We began with an 89-residue helical minibinder set against the transcriptional regulator MraZ from Verrucomicrobiota.

The target sequence: MSFALPQFNGFQEHKMDPKYRVAIPASWRPEEGQQLILQESRRYDVPCVRVLTLAAFAEMERVIRSSEKHSSGEIREALEFLHASILPVSVNNQGKLLIPKEWSQRAHLEAESTVMMVGRGEYFDIYNRADYARVFENQKARVAQNFGDLGIF

The starting design: GAEEMAEELRRYLRRMGGRASFQEIGRFVYRRFGTEAYYALLQAYAIAAQRREERQEQQGQEPNEEAQEQFEQDLAELFAEYLRRQQQQ

Every structure and binding effect described here was predicted by computation, and none was measured.

Let's look at how the binder sat. Its third helix made most of the contacts. At one end, Tyr38 met the target's His83, while Tyr39 and Leu42 covered the target's Leu54 and Phe57. Midway along, Ala46 lay against the target's Pro88 and Val89, and at the far end Glu53 and Glu57 paired with the target's Arg21. From the second helix, Phe22 and Gln23 reached the target strand running from Ile86 to Pro88. Each mutant was made from the best design up to that point, the working design, and compared with it.

## Mutant 1: Y12F and Y30R

With Y12F and Y30R, predicted affinity rose. Binder position 12, in the first helix, had no lasting contact with the target before or after. In the second helix, Tyr30 had only grazed the target's Arg65, whereas Arg30 lay against its His83. The binder's Leu42 also picked up the target's Ile37. Arginine seems the likelier contributor, though the replacements weren't tested apart. Both were carried forward.

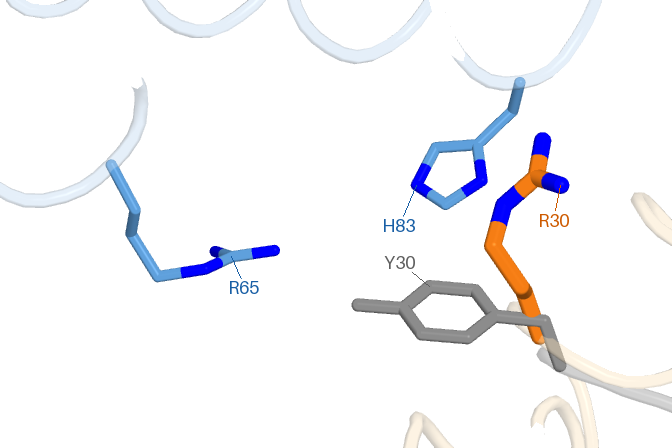
Y30R beside target Arg65 and His83, with the old side chain gray, the new one orange and the target's residues blue. These views use one predicted model apiece and draw its polar contacts as dashes; the description keeps to bonds found in a majority of the models.

## Mutant 2: Y38M and Y39H

Next came Y38M and Y39H, and computed binding went down sharply. Met38 still touched the target's His83 but lost the tyrosine's hydrogen bond. His39 kept a hydrogen bond to the target's Glu61 and contact with Ala58, yet no longer reached Leu54 or Phe57. Elsewhere, the binder let go of the target's Ile37 and Lys19. Any of these losses could have contributed, and neither replacement was kept.

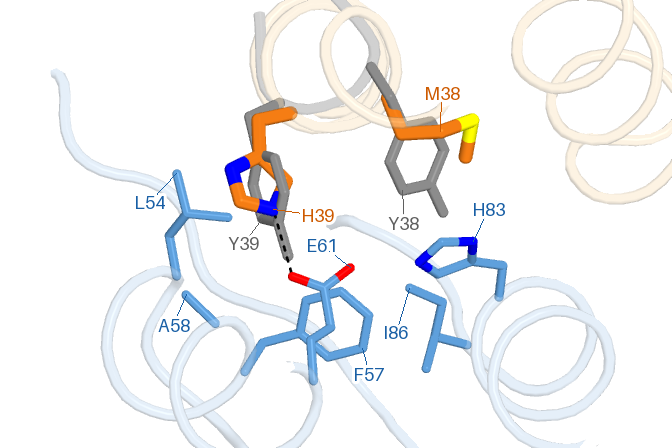
Y38M and Y39H with target Leu54, Phe57, Glu61 and His83.

## Mutant 3: Q23N and Y38Q

Predicted affinity fell with Q23N and Y38Q, so we left them behind. Gln38 preserved both the contact and the hydrogen bond with the target's His83. Asn23, one carbon shorter than glutamine, stayed against the target's Ala84 but lost the hydrogen bond to the Ile86 backbone. We can't tell whether that bond mattered or the cost lay in removing the ring at binder position 38.

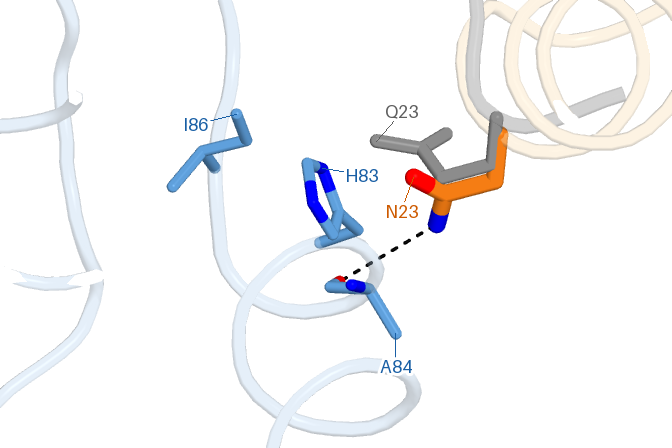
Q23N near target His83, Ala84 and Ile86.

## Mutant 4: A46L and E53D

A46L with E53D sent computed binding far down, and the pair was dropped. The binder could no longer be placed reliably, so we have only the old contacts to reason from. Ala46 had nestled among the target's Gln35, Pro88 and Val89, its backbone hydrogen-bonded to Ser90, and leucine may be too large there. Shortening Glu53 could also have strained its salt bridge to the target's Arg21.

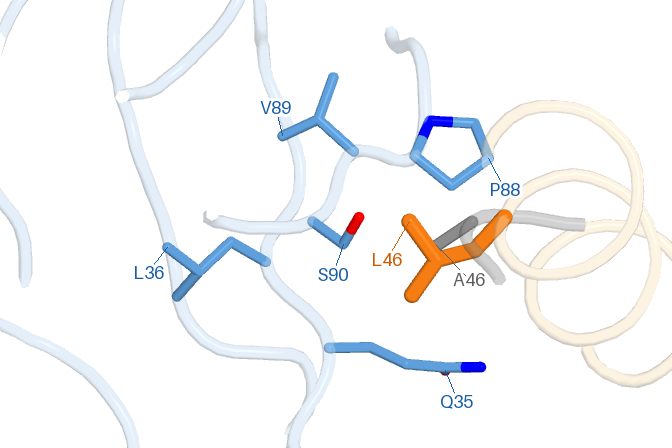
A46L among target Gln35, Pro88, Val89 and Ser90.

## Mutant 5: R30Y and Y39E

Here R30Y restored the original tyrosine alongside Y39E, and predicted affinity fell steeply. Tyr30 lay against the target's His83, as arginine had. Glu39, however, held none of the tyrosine's contacts with the target's Leu54, Phe57, Ala58 and Glu61. A negative charge plausibly suits neither that hydrophobic patch nor its neighboring glutamate, although losing Arg30 may also have hurt. The working design stayed put.

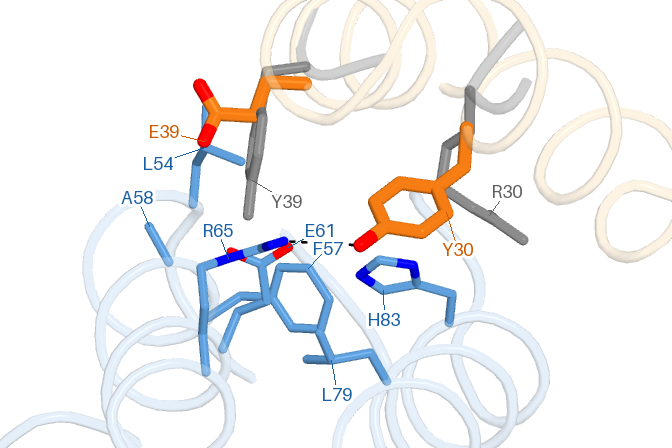
R30Y and Y39E with target Leu54, Phe57, Glu61 and His83.

## Mutant 6: Y39T and Q50L

Y39T and Q50L left computed binding about level and weren't adopted. Leu50 rested on the target's Ser90 and Asn92, just as glutamine had. Thr39 gave up the tyrosine's contacts, and the binder's Tyr82 lost its hydrogen bond to the backbone of the target's Gly33. Why was there no penalty? The contacts don't say, though leucine may have offset a loss.

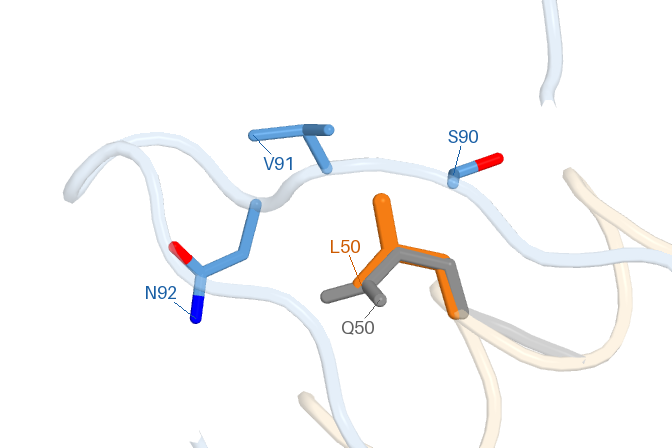
Q50L beside target Ser90, Val91 and Asn92.

## Mutant 7: F22L and Y38T

A large fall in predicted affinity followed F22L and Y38T, and both were discarded. No dependable bound arrangement emerged. Previously, Phe22 had covered the target's Ile86, Leu87 and Pro88, and Tyr38 had hydrogen-bonded to its His83. Threonine also has a hydroxyl but is much shorter and less at home in a helix. Shrinking both aromatic residues may have removed too much support.

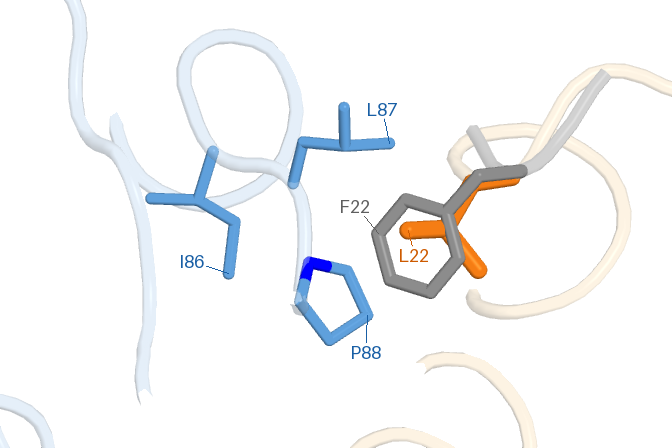
F22L, with the mutant laid onto the earlier design's pose, beside target Ile86, Leu87 and Pro88.

## Mutant 8: F22L and Y45F

When F22L was paired with Y45F, predicted affinity hardly moved, and the working design stood. Leu22 kept the target's Leu87 and Pro88, and Phe45 met Pro88 without needing a hydroxyl. Around them, the binder's Gln23 lost its hydrogen bond, Leu42 traded the target's Ile37 for Ile86, and Tyr82 gained contacts with the target's Gly33 and Gln35. So leucine could be tolerated, which points toward Y38T, or the combination, as the previous mutant's trouble.

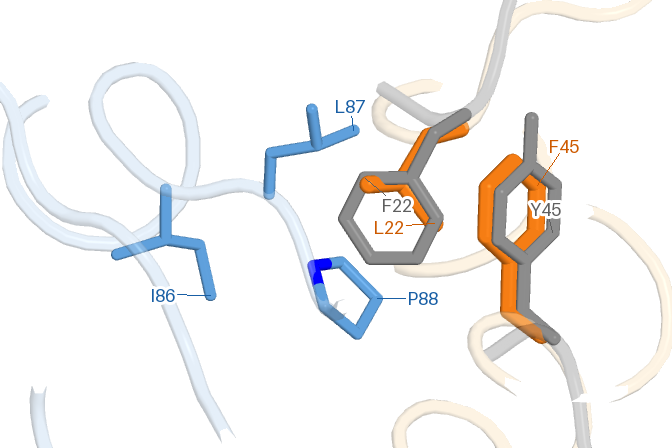
F22L and Y45F along target Ile86, Leu87 and Pro88.

## Mutant 9: A46V and E57D

Computed binding went down heavily with A46V and E57D, and neither was retained. The binder's position became uncertain. Branched valine may have crowded the spot where Ala46 closely approached the target's Pro88 and Val89. Glu57 had paired with the target's Lys19 and Arg21, and aspartate kept that charge with less reach. This mutant alone couldn't separate the two effects.

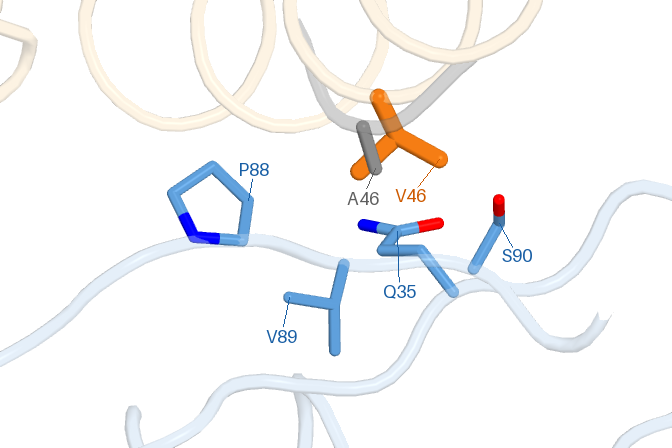
A46V with target Gln35, Pro88, Val89 and Ser90.

## Mutant 10: R30F and E57P

With R30F and E57P, predicted affinity fell. Phe30 only brushed the target's Glu61, Arg65 and His83, and Pro57 lost the salt bridges to its Lys19 and Arg21. Proline has no charge to offer those basic residues and tends to disturb helices, so either replacement could have been costly. We moved on without them.

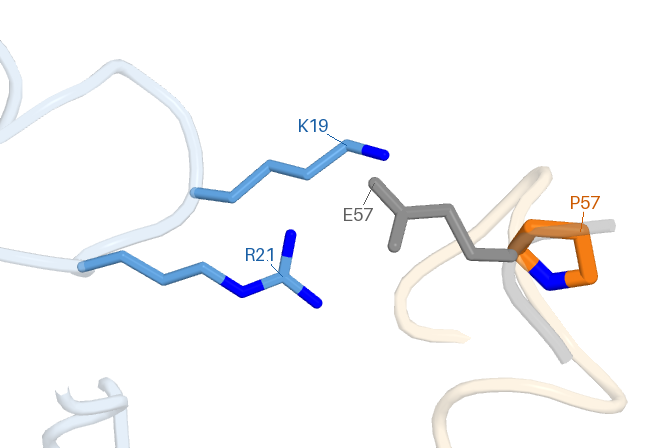
E57P near target Lys19 and Arg21.

## Mutant 11: F22L and Y39R

Combining F22L with Y39R drove computed binding down a long way, and the mutant was set aside. There was no trustworthy complex to inspect. Since Leu22 had been tolerated in mutant 8, suspicion leans toward Arg39. It might in principle pair with the target's Glu61, but its charged tip is probably a poor match for the target's Leu54 and Phe57.

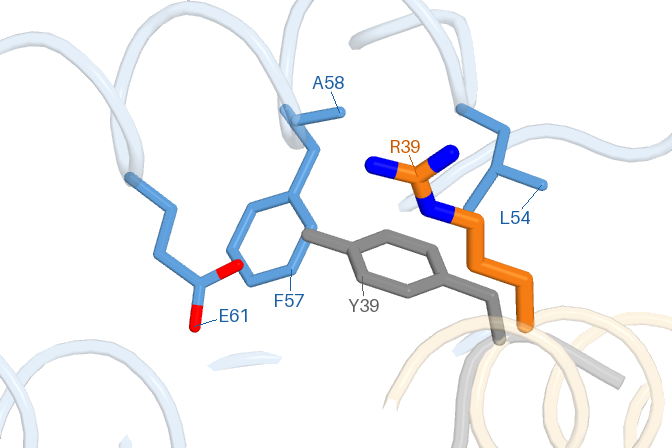
Y39R with target Leu54, Phe57, Ala58 and Glu61.

## Mutant 12: Q50L and E57D

Q50L and E57D came together, and computed binding went up. The partners were unchanged: Leu50 lay on the target's Ser90 and Asn92, and Asp57 formed salt bridges with its Lys19 and Arg21. The contacts therefore don't explain the gain, although leucine may bury more nonpolar surface or steady the helix. Both replacements entered the working design. Notice that aspartate's acceptance here makes valine the likelier problem in mutant 9.

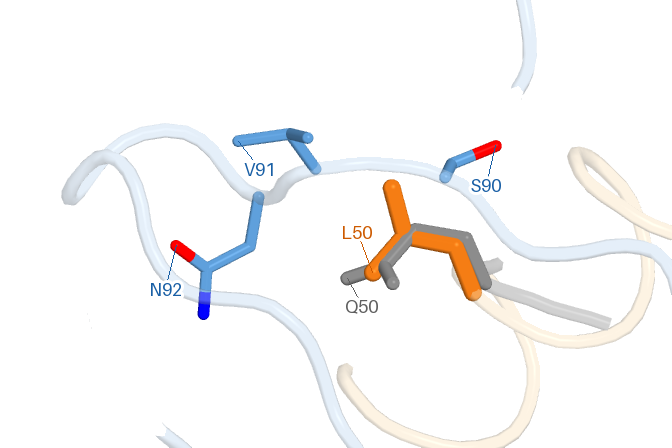
Q50L alongside target Ser90, Val91 and Asn92.

## Mutant 13: Q23I and D57Q

After Q23I and D57Q, predicted affinity fell, and we kept neither. Ile23 still met the target's Ala84, but its side chain couldn't hydrogen-bond to the Ile86 backbone. Neutral Gln57 merely skimmed the target's Arg21, with the salt bridges gone. That echoed mutant 10 and suggests the negative charge mattered, though again it wasn't isolated.

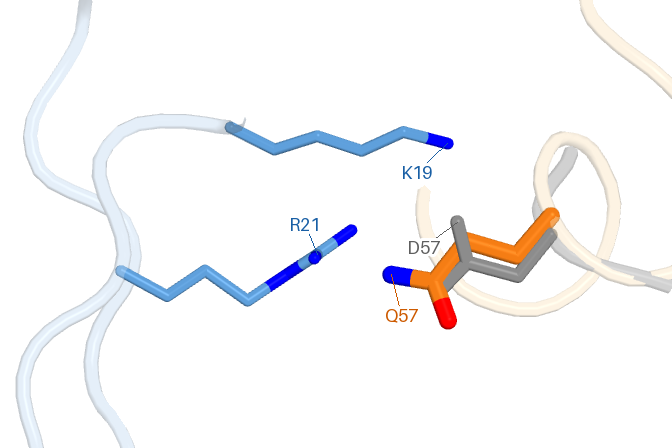
D57Q beside target Lys19 and Arg21.

## Mutant 14: Q23I and A46M

Q23I returned with A46M, and computed binding went down drastically. This mutant, also discarded, had no convincing placement on the target. Isoleucine removed Gln23's hydrogen-bonding group, but consider binder position 46. Leucine, valine and methionine had now accompanied the same result, each with a different partner. The simplest inference is that the target leaves little room there.

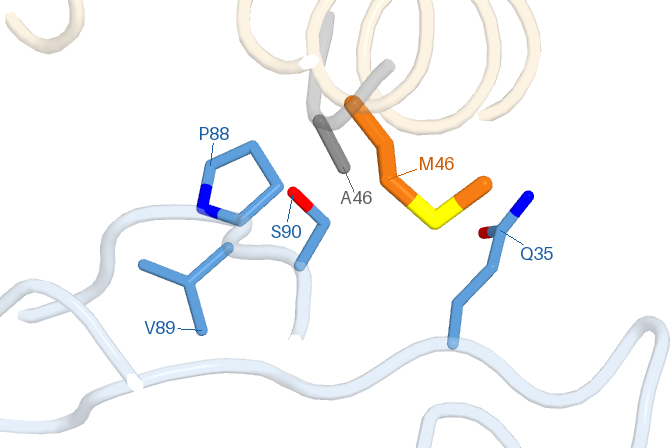
A46M amid target Gln35, Pro88, Val89 and Ser90.

## Mutant 15: R30Q and L42Y

For R30Q with L42Y, predicted affinity fell a great deal, leaving the working design unchanged. Gln30 lost arginine's contact and hydrogen bond with the target's His83. Tyr42 kept leucine's partners and added the target's Ile86, while Tyr45 gained its Leu87. But the binder's Phe22 came away from Ile86, and Tyr39 from the target's Phe57 and Ala58. The larger ring may have won its contact by displacing its neighbors.

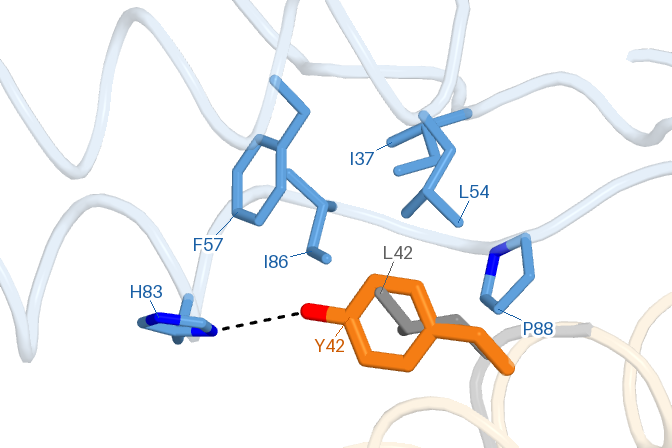
L42Y among target Ile37, Leu54, Phe57, Ile86 and Pro88.

## Mutant 16: R30Q and Y39L

R30Q with Y39L took computed binding sharply down, and the pair was rejected. Neither new side chain engaged the target consistently, and the binder's Gln43 lost the target's Gln35. Being hydrophobic apparently wasn't enough for leucine to take over the tyrosine's contacts. Still, this mutant and the previous one both lacked Arg30, which could account for some of each fall.

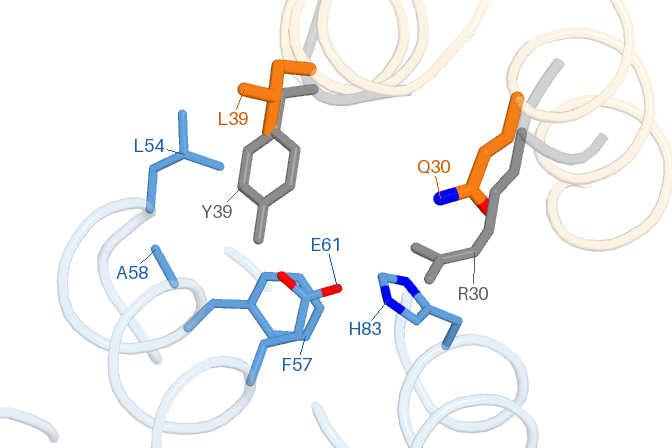
R30Q and Y39L with target Leu54, Phe57, Glu61 and His83.

## Mutant 17: Q23W and Y82L

Predicted affinity was essentially unchanged by Q23W and Y82L, so they weren't taken up. Trp23 rested on the target's Ala84 without the hydrogen bond to Ile86. In the binder's fourth helix, Leu82 gave up what had been only glancing contact with the target's Gly33 and Gln35. As in mutant 8, Gln23's hydrogen bond appeared dispensable.

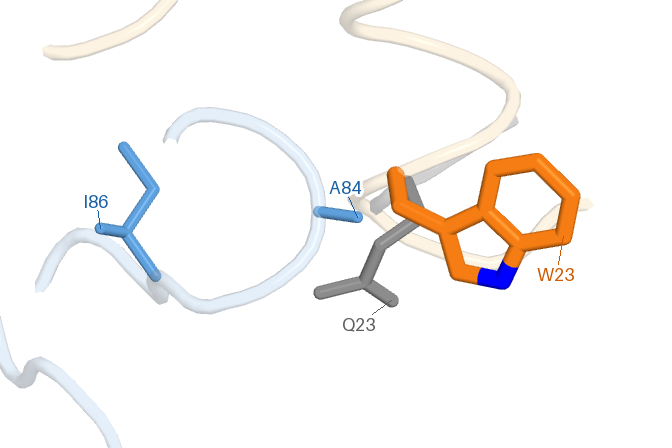
Q23W next to target Ala84 and Ile86.

## Mutant 18: F22Y and D57S

With F22Y and D57S, computed binding went down, and neither was carried forward. Tyr22 covered the target's Ile86, Leu87 and Pro88, as phenylalanine had. Ser57 made only faint contact with the target's Lys19 and Arg21 in place of salt bridges. Lost charge is the more evident explanation, though the new hydroxyl at binder position 22 could have contributed.

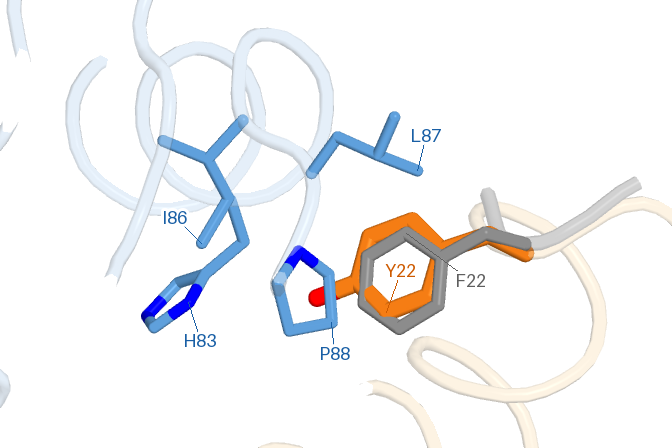
F22Y with target His83, Ile86, Leu87 and Pro88.

## The final design and what the target wants

The best design was mutant 12, carrying Y12F, Y30R, Q50L and E57D. Its predicted affinity was far above the starting design's, and its interface was modelled with confidence.

The final sequence: GAEEMAEELRRFLRRMGGRASFQEIGRFVRRRFGTEAYYALLQAYAIAALRREERQDQQGQEPNEEAQEQFEQDLAELFAEYLRRQQQQ

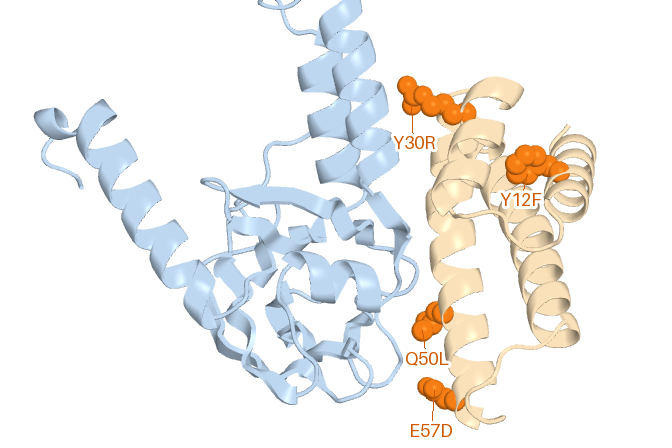
The whole final complex, with the target pale blue, the binder pale orange and the side chains that differ from the start as orange spheres.

So what should we take home? Replacements always came in pairs, so lessons about single positions remain inferences. At the center of the binder's third helix, the predictions favor a close fit: small Ala46 against the target's Pro88 and Val89, and medium-sized Leu42 on its Ile37, Leu54 and Phe57. They argue against enlarging either.

Around the target's His83, they favor the binder's Arg30 and Tyr38, long side chains that both make contact and form hydrogen bonds. Tyrosine also suits binder position 39, where it spans the target's hydrophobic patch and Glu61. Charged residues, histidine and leucine there all came with large predicted losses, and only threonine, alongside Leu50, broke even.

The binder's Phe22 supplies hydrophobic cover for the target strand, with leucine tolerated in one setting, and positions 23, 45 and 82 appear to allow some freedom. At the far end, the predictions favor Leu50 over the target's Ser90 and Asn92, Glu53 left paired with its Arg21, and an acidic residue at binder position 57 facing the target's Lys19 and Arg21. That last charge is one to keep, since predicted affinity fell in every mutant that removed it.